# Tuning a minibinder against the cobalamin biosynthesis protein CbiX

The starting design is a 63-residue helical minibinder that sits against a CbiX protein from Negativicutes, mainly along one helix and its neighbouring loops. All structures and binding effects described here come from computation, not experiment.

Target sequence: MMNIGIVVLGHGSRASVGEANQVVFQVTDMVKARAGHDLVETAIMNRKSGLQDLPGAVRKLIARGARRVIIVPMFFANGMHIQSDIPEEINALKQEFPDVAITMTPHIGADPRIADILMERVQEVL

Starting design: MTEEEIRARARYLLRAAPLVYRDAEEARRDIRRREPNMSPDERRVQYEMADELERLARRRRRR

Structure prediction before any mutation:
């Protein structure tokens, strides 16, 4: 396997009941199982959460040997963070680590598999 | 990988490692946990990076 690191990037929430943050970690574990390796990290955009942010996740993957880092946004829609804050952070990381390929995928958006999940939930209460 | 390639790779990882690990011991614990998923070369690079992290800490204590 090429040394490919994956960052699952979630919005998160400030120290609420923790569900929003925990879901990102839970999905990250599912991604890790599918990838079959340990170069998979969670990044939480809400800095008031006190949890790992995007630069921290990327640096950890690089220290662990990643030669390529793929950032996967776990959102349905692009917001202000996608349009300005995240691109700025990615550009800064690219300058810090010029020999590491850092890219971001499209966000989830309106994927048909989301509709499949919703219909499963409807069926569960029929 | 040659020994020189291993050391060069480890030095590149040091661009991130001091921001990720408090000290070499933390790095080595992390490496040990991940060893089953590493090739021999990857393992050598990682332990060399931890050794370099320790050397860096020693130099800083001397001013």
């Amino acid at each position: 396997m090429m040394n490919i690191g994956i960052v699952v990037l979630g919005h998160g929430s400030r120290a609420s009941v923790g569900e929003a943050n925990q879901v990102v970690f839970q999905v990250t574990d599912m991604v890790k199982a599918r990838a079959g390796h340990d170069l998979v990290e969670t990044a939480i955009m809400n800095r008031k959460s006190g949890l790992q942010d995007l630069p921290g996740a990327v640096r950890k993957l690089i220290a662990r040997g990643a030669r390529r880092v793929i950032i996967v946004p776990m959102f349905f829609a692009n917001g202000m963070h996608i349009q300005s804050d995240i691109p700025e952070e990615i550009n800064a990381l690219k300058q810090e680590f010029p020999d590491v390929a850092i890219t971001m995928t499209p966000h989830i958006g309106a994927d048909p598999r989301i509709a499949d999940i919703l219909m499963e939930r409807v069926q569960e209460v029929l | 990988m040659t020994e020189e390639e291993i050391r060069a790779r480890a030095r590149y990882l040091l661009r991130a490692a001091p921001l990720v690990y408090r000290d070499a011991e933390e790095a080595r614990r992390d490496i040990r946990r991940r060893e089953p998923n590493m090739s021999p070369d990857e393992r050598r690079v990682q332990y060399e990076m931890a050794d370099e992290l320790e050397r860096l800490a020693r130099r800083r204590r001397r001013r």

On the binder's first helix, Ala16 nestles against target Arg59, Ile62, Ala63 and Phe97, with Leu19 and Val20 alongside. Binder Arg9, Tyr12 and Arg15 hydrogen-bond to the target backbone at Gly65, Asp99 and Glu96, respectively. From the second and third helices, Asp30, Arg34 and Gln46 gather around target Arg64. Each step below alters the best binder so far, called the current lead.

## Step 1: E42T

E42T, in the third helix, makes predicted affinity much lower. Binder Glu42 only grazes target Asn3, and threonine keeps no steady contact. So faint a contact hardly explains the drop, although losing a negative charge near an arginine-rich surface may contribute.

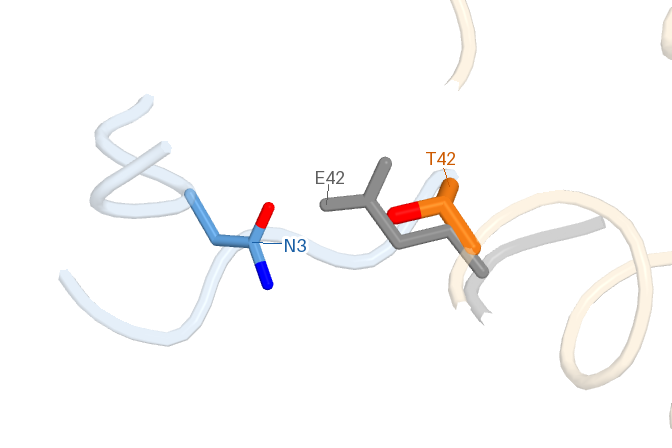
E42T near target Asn3, with the old side chain gray, the new one orange and target residues blue. Each close-up shows one of several predicted models, with close polar atoms joined by dashes; a bond that most other predictions lack is treated as absent in the text.

## Step 2: R9N/R15G

With R9N/R15G, the design is far less likely to bind, by the model. The two first-helix arginines hydrogen-bond to the target backbone and lie against target Arg67 and Phe97. Their replacements cannot be placed reliably. Shorter reach and glycine's tendency to loosen helices are both plausible causes.

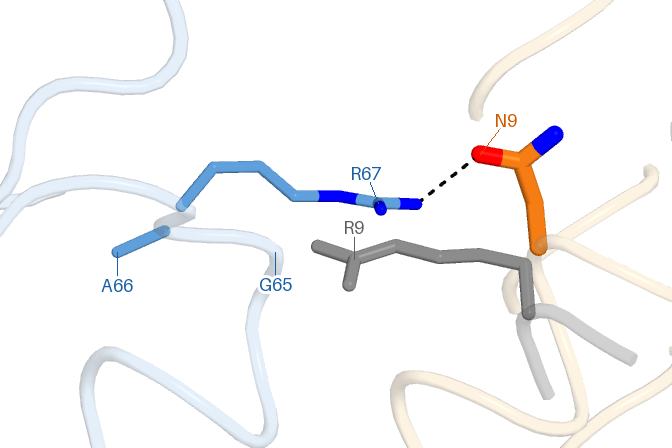
R9N beside target Gly65, Ala66 and Arg67.

## Step 3: Y12E

Predicted affinity is lower after Y12E. Binder Tyr12 rests on target Asp99 and Val100 and hydrogen-bonds to the Asp99 backbone. Glutamate instead forms a salt bridge with target Arg67, while binder Arg15 gains one with Asp99 and Ala16 loses contact with target Arg59. The new charge pairs apparently do not repay the lost packing.

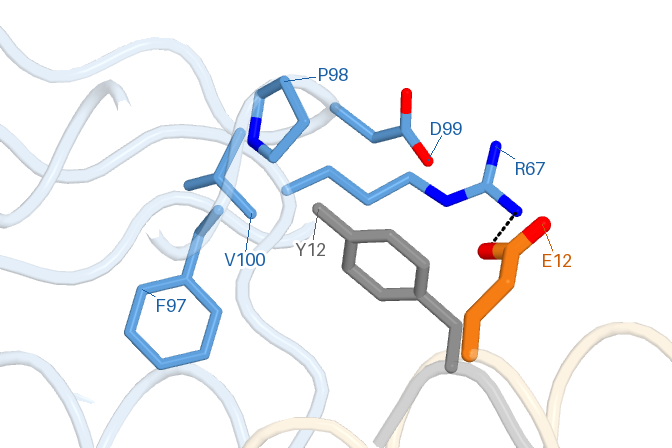
Y12E with target Arg67 and the Phe97 to Val100 loop.

## Step 4: Y21R/E42M

Y21R/E42M leaves the design much less likely to bind, by the model, and its position on the target becomes uncertain. Binder Tyr21, in a loop, just brushes target Ala63 and Arg64, as Glu42 does Asn3. These contacts explain little, though both substitutions make the binder more positive, which could disfavor this surface.

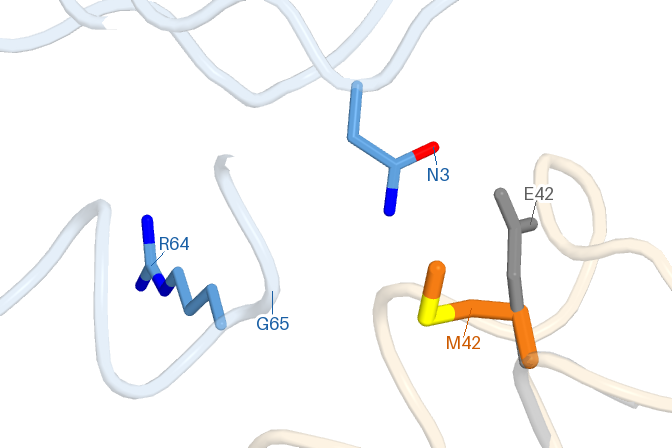
E42M, overlaid on the earlier pose, with target Asn3, Arg64 and Gly65.

## Step 5: L19R/R29A

L19R/R29A gives higher predicted affinity and becomes the current lead. Like the leucine it replaces, binder Arg19 lies against target Arg59, but it also reaches Glu96 to form a salt bridge. That pairing may outweigh the repulsion between the arginines. Position 29, in the second helix, has no steady target contact in either form, though an indirect contribution remains possible.

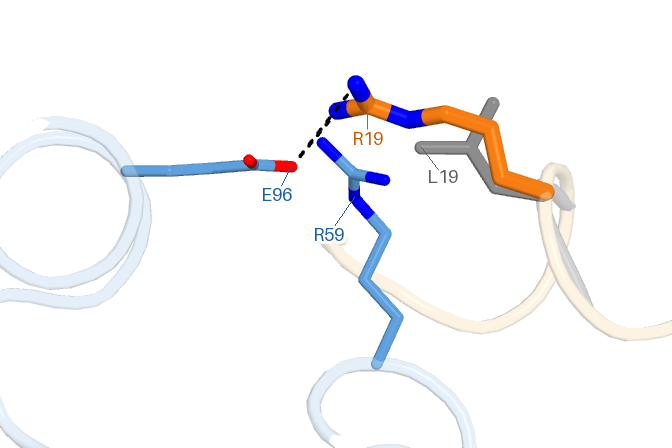
L19R with target Arg59 and Glu96.

## Step 6: R9F/L13I

Predicted affinity falls steeply with R9F/L13I. Binder Phe9 lacks arginine's hydrogen bond to target Gly65 and only skims Arg67 and Phe97, while Ile13 lightly touches Ala63. The whole binder shifts, moving its Tyr12 from target Asp99 and Val100 to Glu96. Either substitution could be responsible.

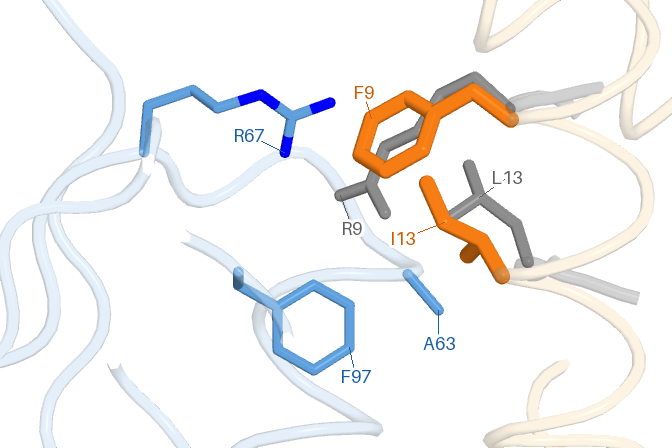
R9F/L13I, with the old binder overlaid on the new pose, near target Ala63, Arg67 and Phe97.

## Step 7: A16E/Q46V

The model rates A16E/Q46V far less likely to bind and finds no dependable placement for it. Glutamate puts bulk and charge where binder Ala16 fits a largely nonpolar patch. Valine cannot reproduce the side-chain hydrogen bond from binder Gln46 to the backbone of target Ala63. Both are credible liabilities, but this step cannot separate them.

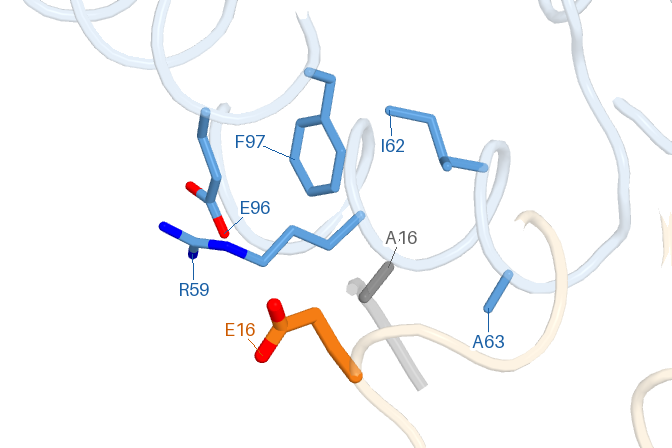
A16E, overlaid on the earlier pose, among target Arg59, Ile62, Ala63, Glu96 and Phe97.

## Step 8: Y12I/P18V

Predicted affinity is higher with Y12I/P18V, so both substitutions join the current lead. Binder Ile12 keeps contact with target Asp99 but gives up tyrosine's hydrogen bond and its contact with Val100. Position 18 has no steady target contact before or after. The contacts therefore do not explain the gain; replacing a proline may steady the first helix.

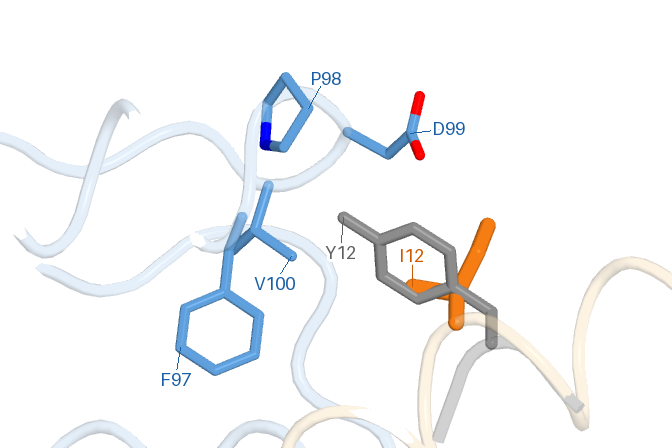
Y12I beside target Phe97, Pro98, Asp99 and Val100.

## Step 9: I12E/R19L

I12E/R19L has much lower predicted affinity. Binder Glu12 leaves target Asp99 and scarcely reaches Arg67, while Leu19 still meets Arg59 but cannot pair with Glu96. Binder Leu13 and Arg15 also lose packing. The result agrees with steps 3 and 5, although the share of each substitution is unknown.

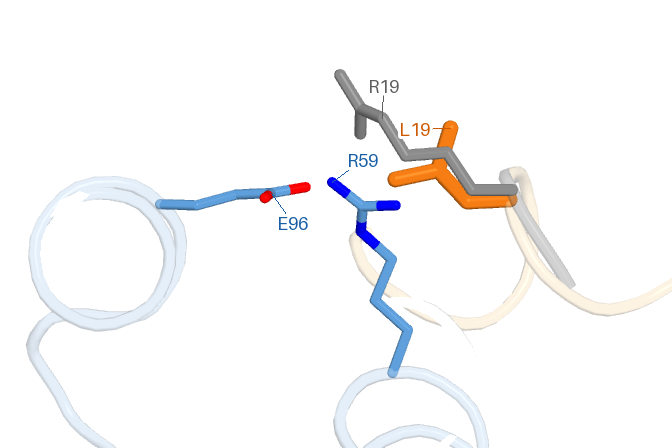
R19L with target Arg59 and Glu96.

## Step 10: A16V/A17N

After A16V/A17N, binding is much less likely, by the model, and no clear docking position emerges. Binder Ala16 is closely surrounded by target residues, so even valine may crowd the site. Ala17 only brushes target Ala63, but asparagine suits a helix less well than alanine and could also contribute.

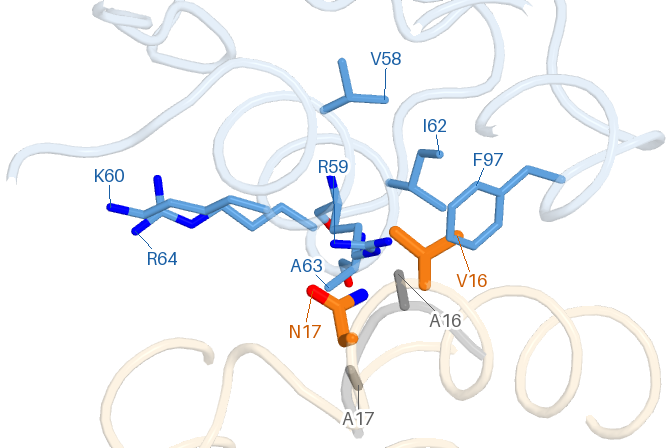
A16V/A17N, overlaid on the earlier pose, with target residues including Arg59, Ile62, Ala63 and Phe97.

## Step 11: R19Q

R19Q lowers predicted affinity. Binder Gln19 still lies against target Arg59, but a neutral hydrogen bond to Glu96 replaces the salt bridge. Because the design loses ground even with the repulsion from Arg59 removed, this single substitution suggests that arginine's charge or reach is useful here.

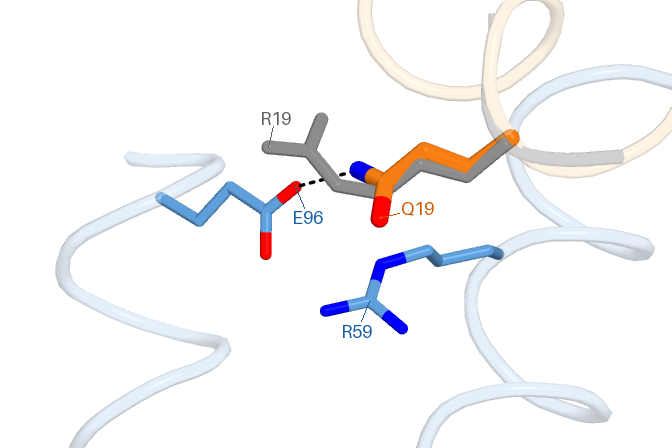
R19Q with target Arg59 and Glu96.

## Step 12: Q46V

Q46V alone makes the design far less likely to bind, by the model, with no trustworthy pose. Binder Gln46 hydrogen-bonds to the backbone of target Ala63 and lies along Arg64, a role that short, nonpolar valine probably cannot fill. This substitution could account for step 7 by itself, leaving the cost of A16E unknown.

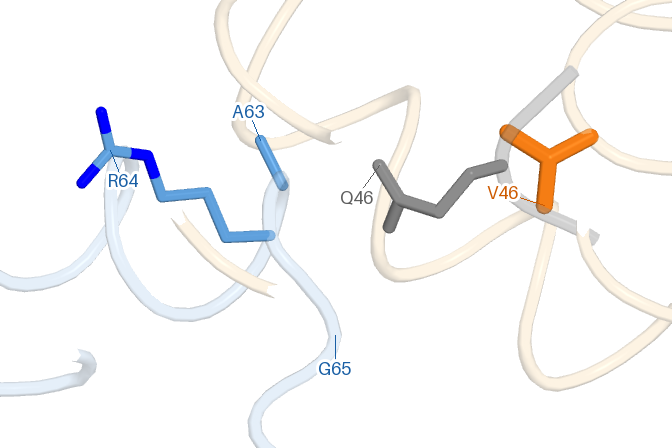
Q46V, overlaid on the earlier pose, with target Ala63, Arg64 and Gly65.

## Step 13: R34N/E42D

Predicted affinity is far lower for R34N/E42D, whose placement is unresolved. In the current lead, binder Arg34 rests against target Arg64 despite their like charges, and Glu42 hydrogen-bonds to target Asn3. Both replacements are shorter. Aspartate preserves the negative charge, so reach may matter at one or both positions.

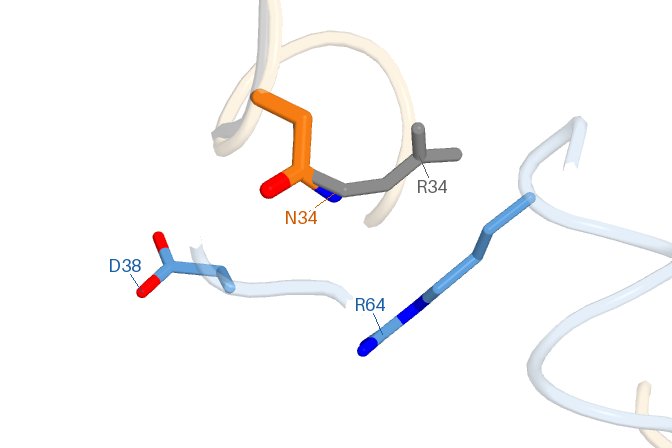
R34N, overlaid on the earlier pose, with target Asp38 and Arg64.

## Step 14: R9Q

R9Q leaves predicted affinity about the same, and the current lead stays. Binder Gln9 trades arginine's hydrogen bond to the target Gly65 backbone, and its packing on Arg67, for a hydrogen bond to Arg67. Relief from charge repulsion may balance what is lost.

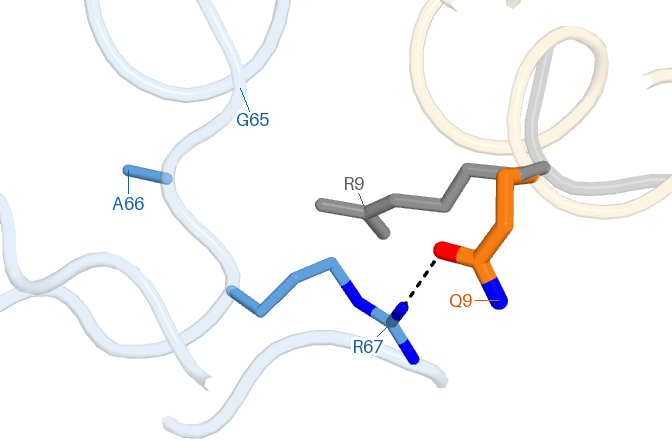
R9Q beside target Gly65, Ala66 and Arg67.

## Step 15: L13F

With L13F, predicted affinity is essentially unchanged, so the substitution is not kept. Binder Leu13 touches target Ala63 and Gly65, and the larger ring extends to Ile62 and Arg67 as well. Binder Arg9 meanwhile loses its hold on Gly65 and Arg67, suggesting that the two side chains compete for space.

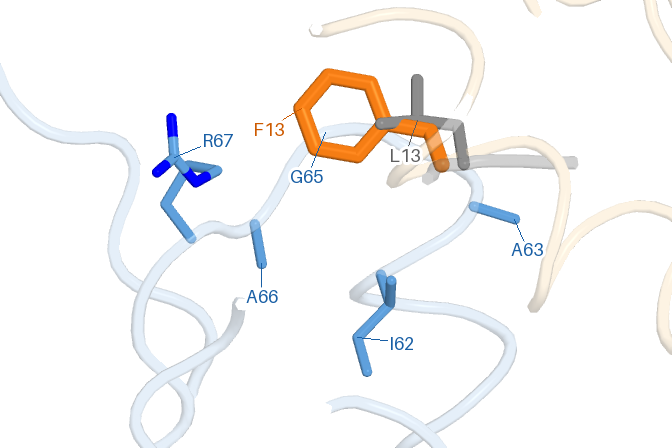
L13F against the target stretch from Ile62 to Arg67.

## Step 16: R19H/V20Q

By the model, R19H/V20Q is much less likely to bind and has no well-defined pose. Histidine is shorter than binder Arg19 and mostly uncharged, making it a poor partner for target Glu96. Glutamine puts a longer, polar group where binder Val20 fits against target Arg59, Lys60 and Ala63. Either change, or both, could drive the loss.

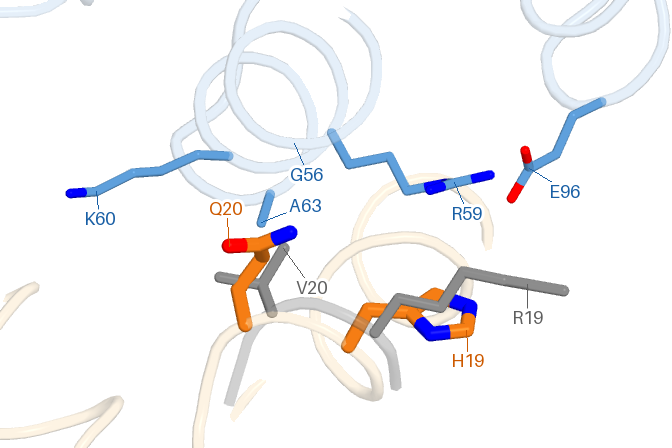
R19H/V20Q with target Gly56, Arg59, Lys60, Ala63 and Glu96.

## Step 17: L13F/R34F

L13F/R34F results in lower predicted affinity. Binder Phe34 spreads across target Asp38, Leu39 and Arg64, and Phe13 again gains contacts as Arg9 loses them. Despite further new contacts nearby, binder Gln46 loses its hydrogen bond to target Ala63. Since L13F alone is neutral, R34F or the combination is the likely cause, perhaps by disturbing that bond.

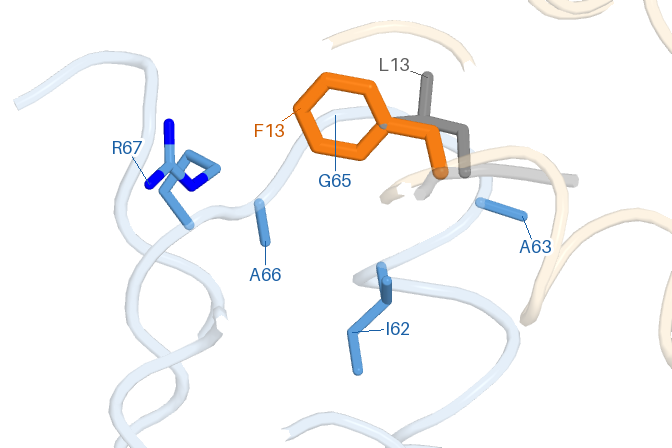
L13F with target Ile62, Ala63, Gly65, Ala66 and Arg67.

## Step 18: R9Y

Predicted affinity holds roughly level with R9Y, which is not carried forward. Binder Tyr9 lies against target Arg67 without repelling it, but the hydrogen bond to Gly65 disappears and binder Leu13 loses contact with target Ala63. The gains and losses seem to cancel.

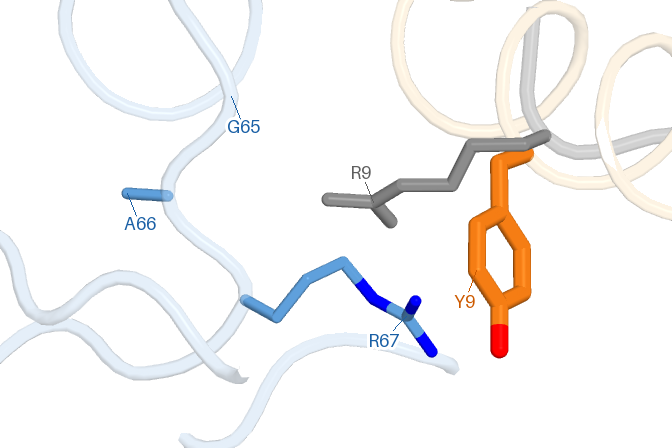
R9Y beside target Gly65, Ala66 and Arg67.

## Step 19: R9W

R9W raises predicted affinity and becomes the current lead. Binder Trp9 gives up the hydrogen bond to target Gly65 but spans both Arg67 and Asp99, and binder Arg34 gains a hydrogen bond to the backbone of target Arg64. Aromatic rings pair well with arginine, yet tyrosine brings no gain, so tryptophan's broader surface probably makes the difference.

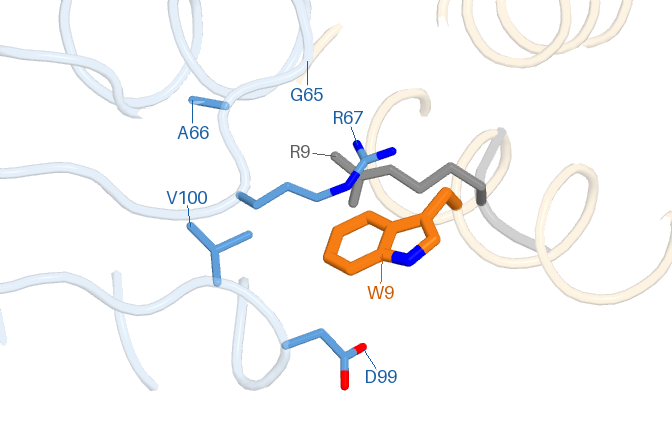
R9W with target Gly65, Ala66, Arg67, Asp99 and Val100.

## The resulting design

The best design carries R9W/Y12I/P18V/L19R/R29A. Its predicted affinity is much higher than that of the starting design, and its interface is modelled with confidence.

Final sequence: MTEEEIRAWARILLRAAVRVYRDAEEARADIRRREPNMSPDERRVQYEMADELERLARRRRRR

In this complex, binder Glu42 both hydrogen-bonds to target Asn3 and forms a salt bridge with Arg67. Binder Arg19 still rests on target Arg59, but its salt bridge with Glu96 is no longer evident, so that explanation remains tentative.

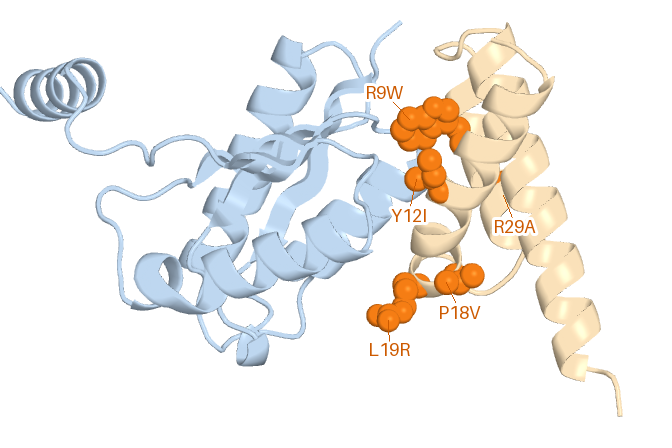
The final complex, with the target pale blue, the binder pale orange and side chains that differ from the start as orange spheres.

## What this target wants from a binder

The predictions favor a first helix with compact nonpolar residues at its centre: alanine at 16 against target Ile62, Ala63 and Phe97, and valine at 20 against Arg59, Lys60 and Ala63. Larger replacements are tested only in pairs, so this preference is an inference. Around that centre, they favor tryptophan at 9 across target Arg67 and Asp99, an uncharged packing residue such as isoleucine at 12, and arginines at 15 and 19 near target Glu96. Position 13 accepts leucine or phenylalanine, and the lead keeps valine in place of proline at 18.

On the other helices, the predictions favor long polar side chains: Gln46 and Arg34 to meet the target backbone at Ala63 and Arg64, and Glu42 to reach Asn3 and Arg67. Binder Asp30, never varied, pairs with target Arg64. The clearest things to avoid are valine at 46, threonine at 42, glutamate at 12 and glutamine at 19. Extra contacts or salt bridges do not guarantee higher predicted affinity when they displace existing packing or backbone hydrogen bonds.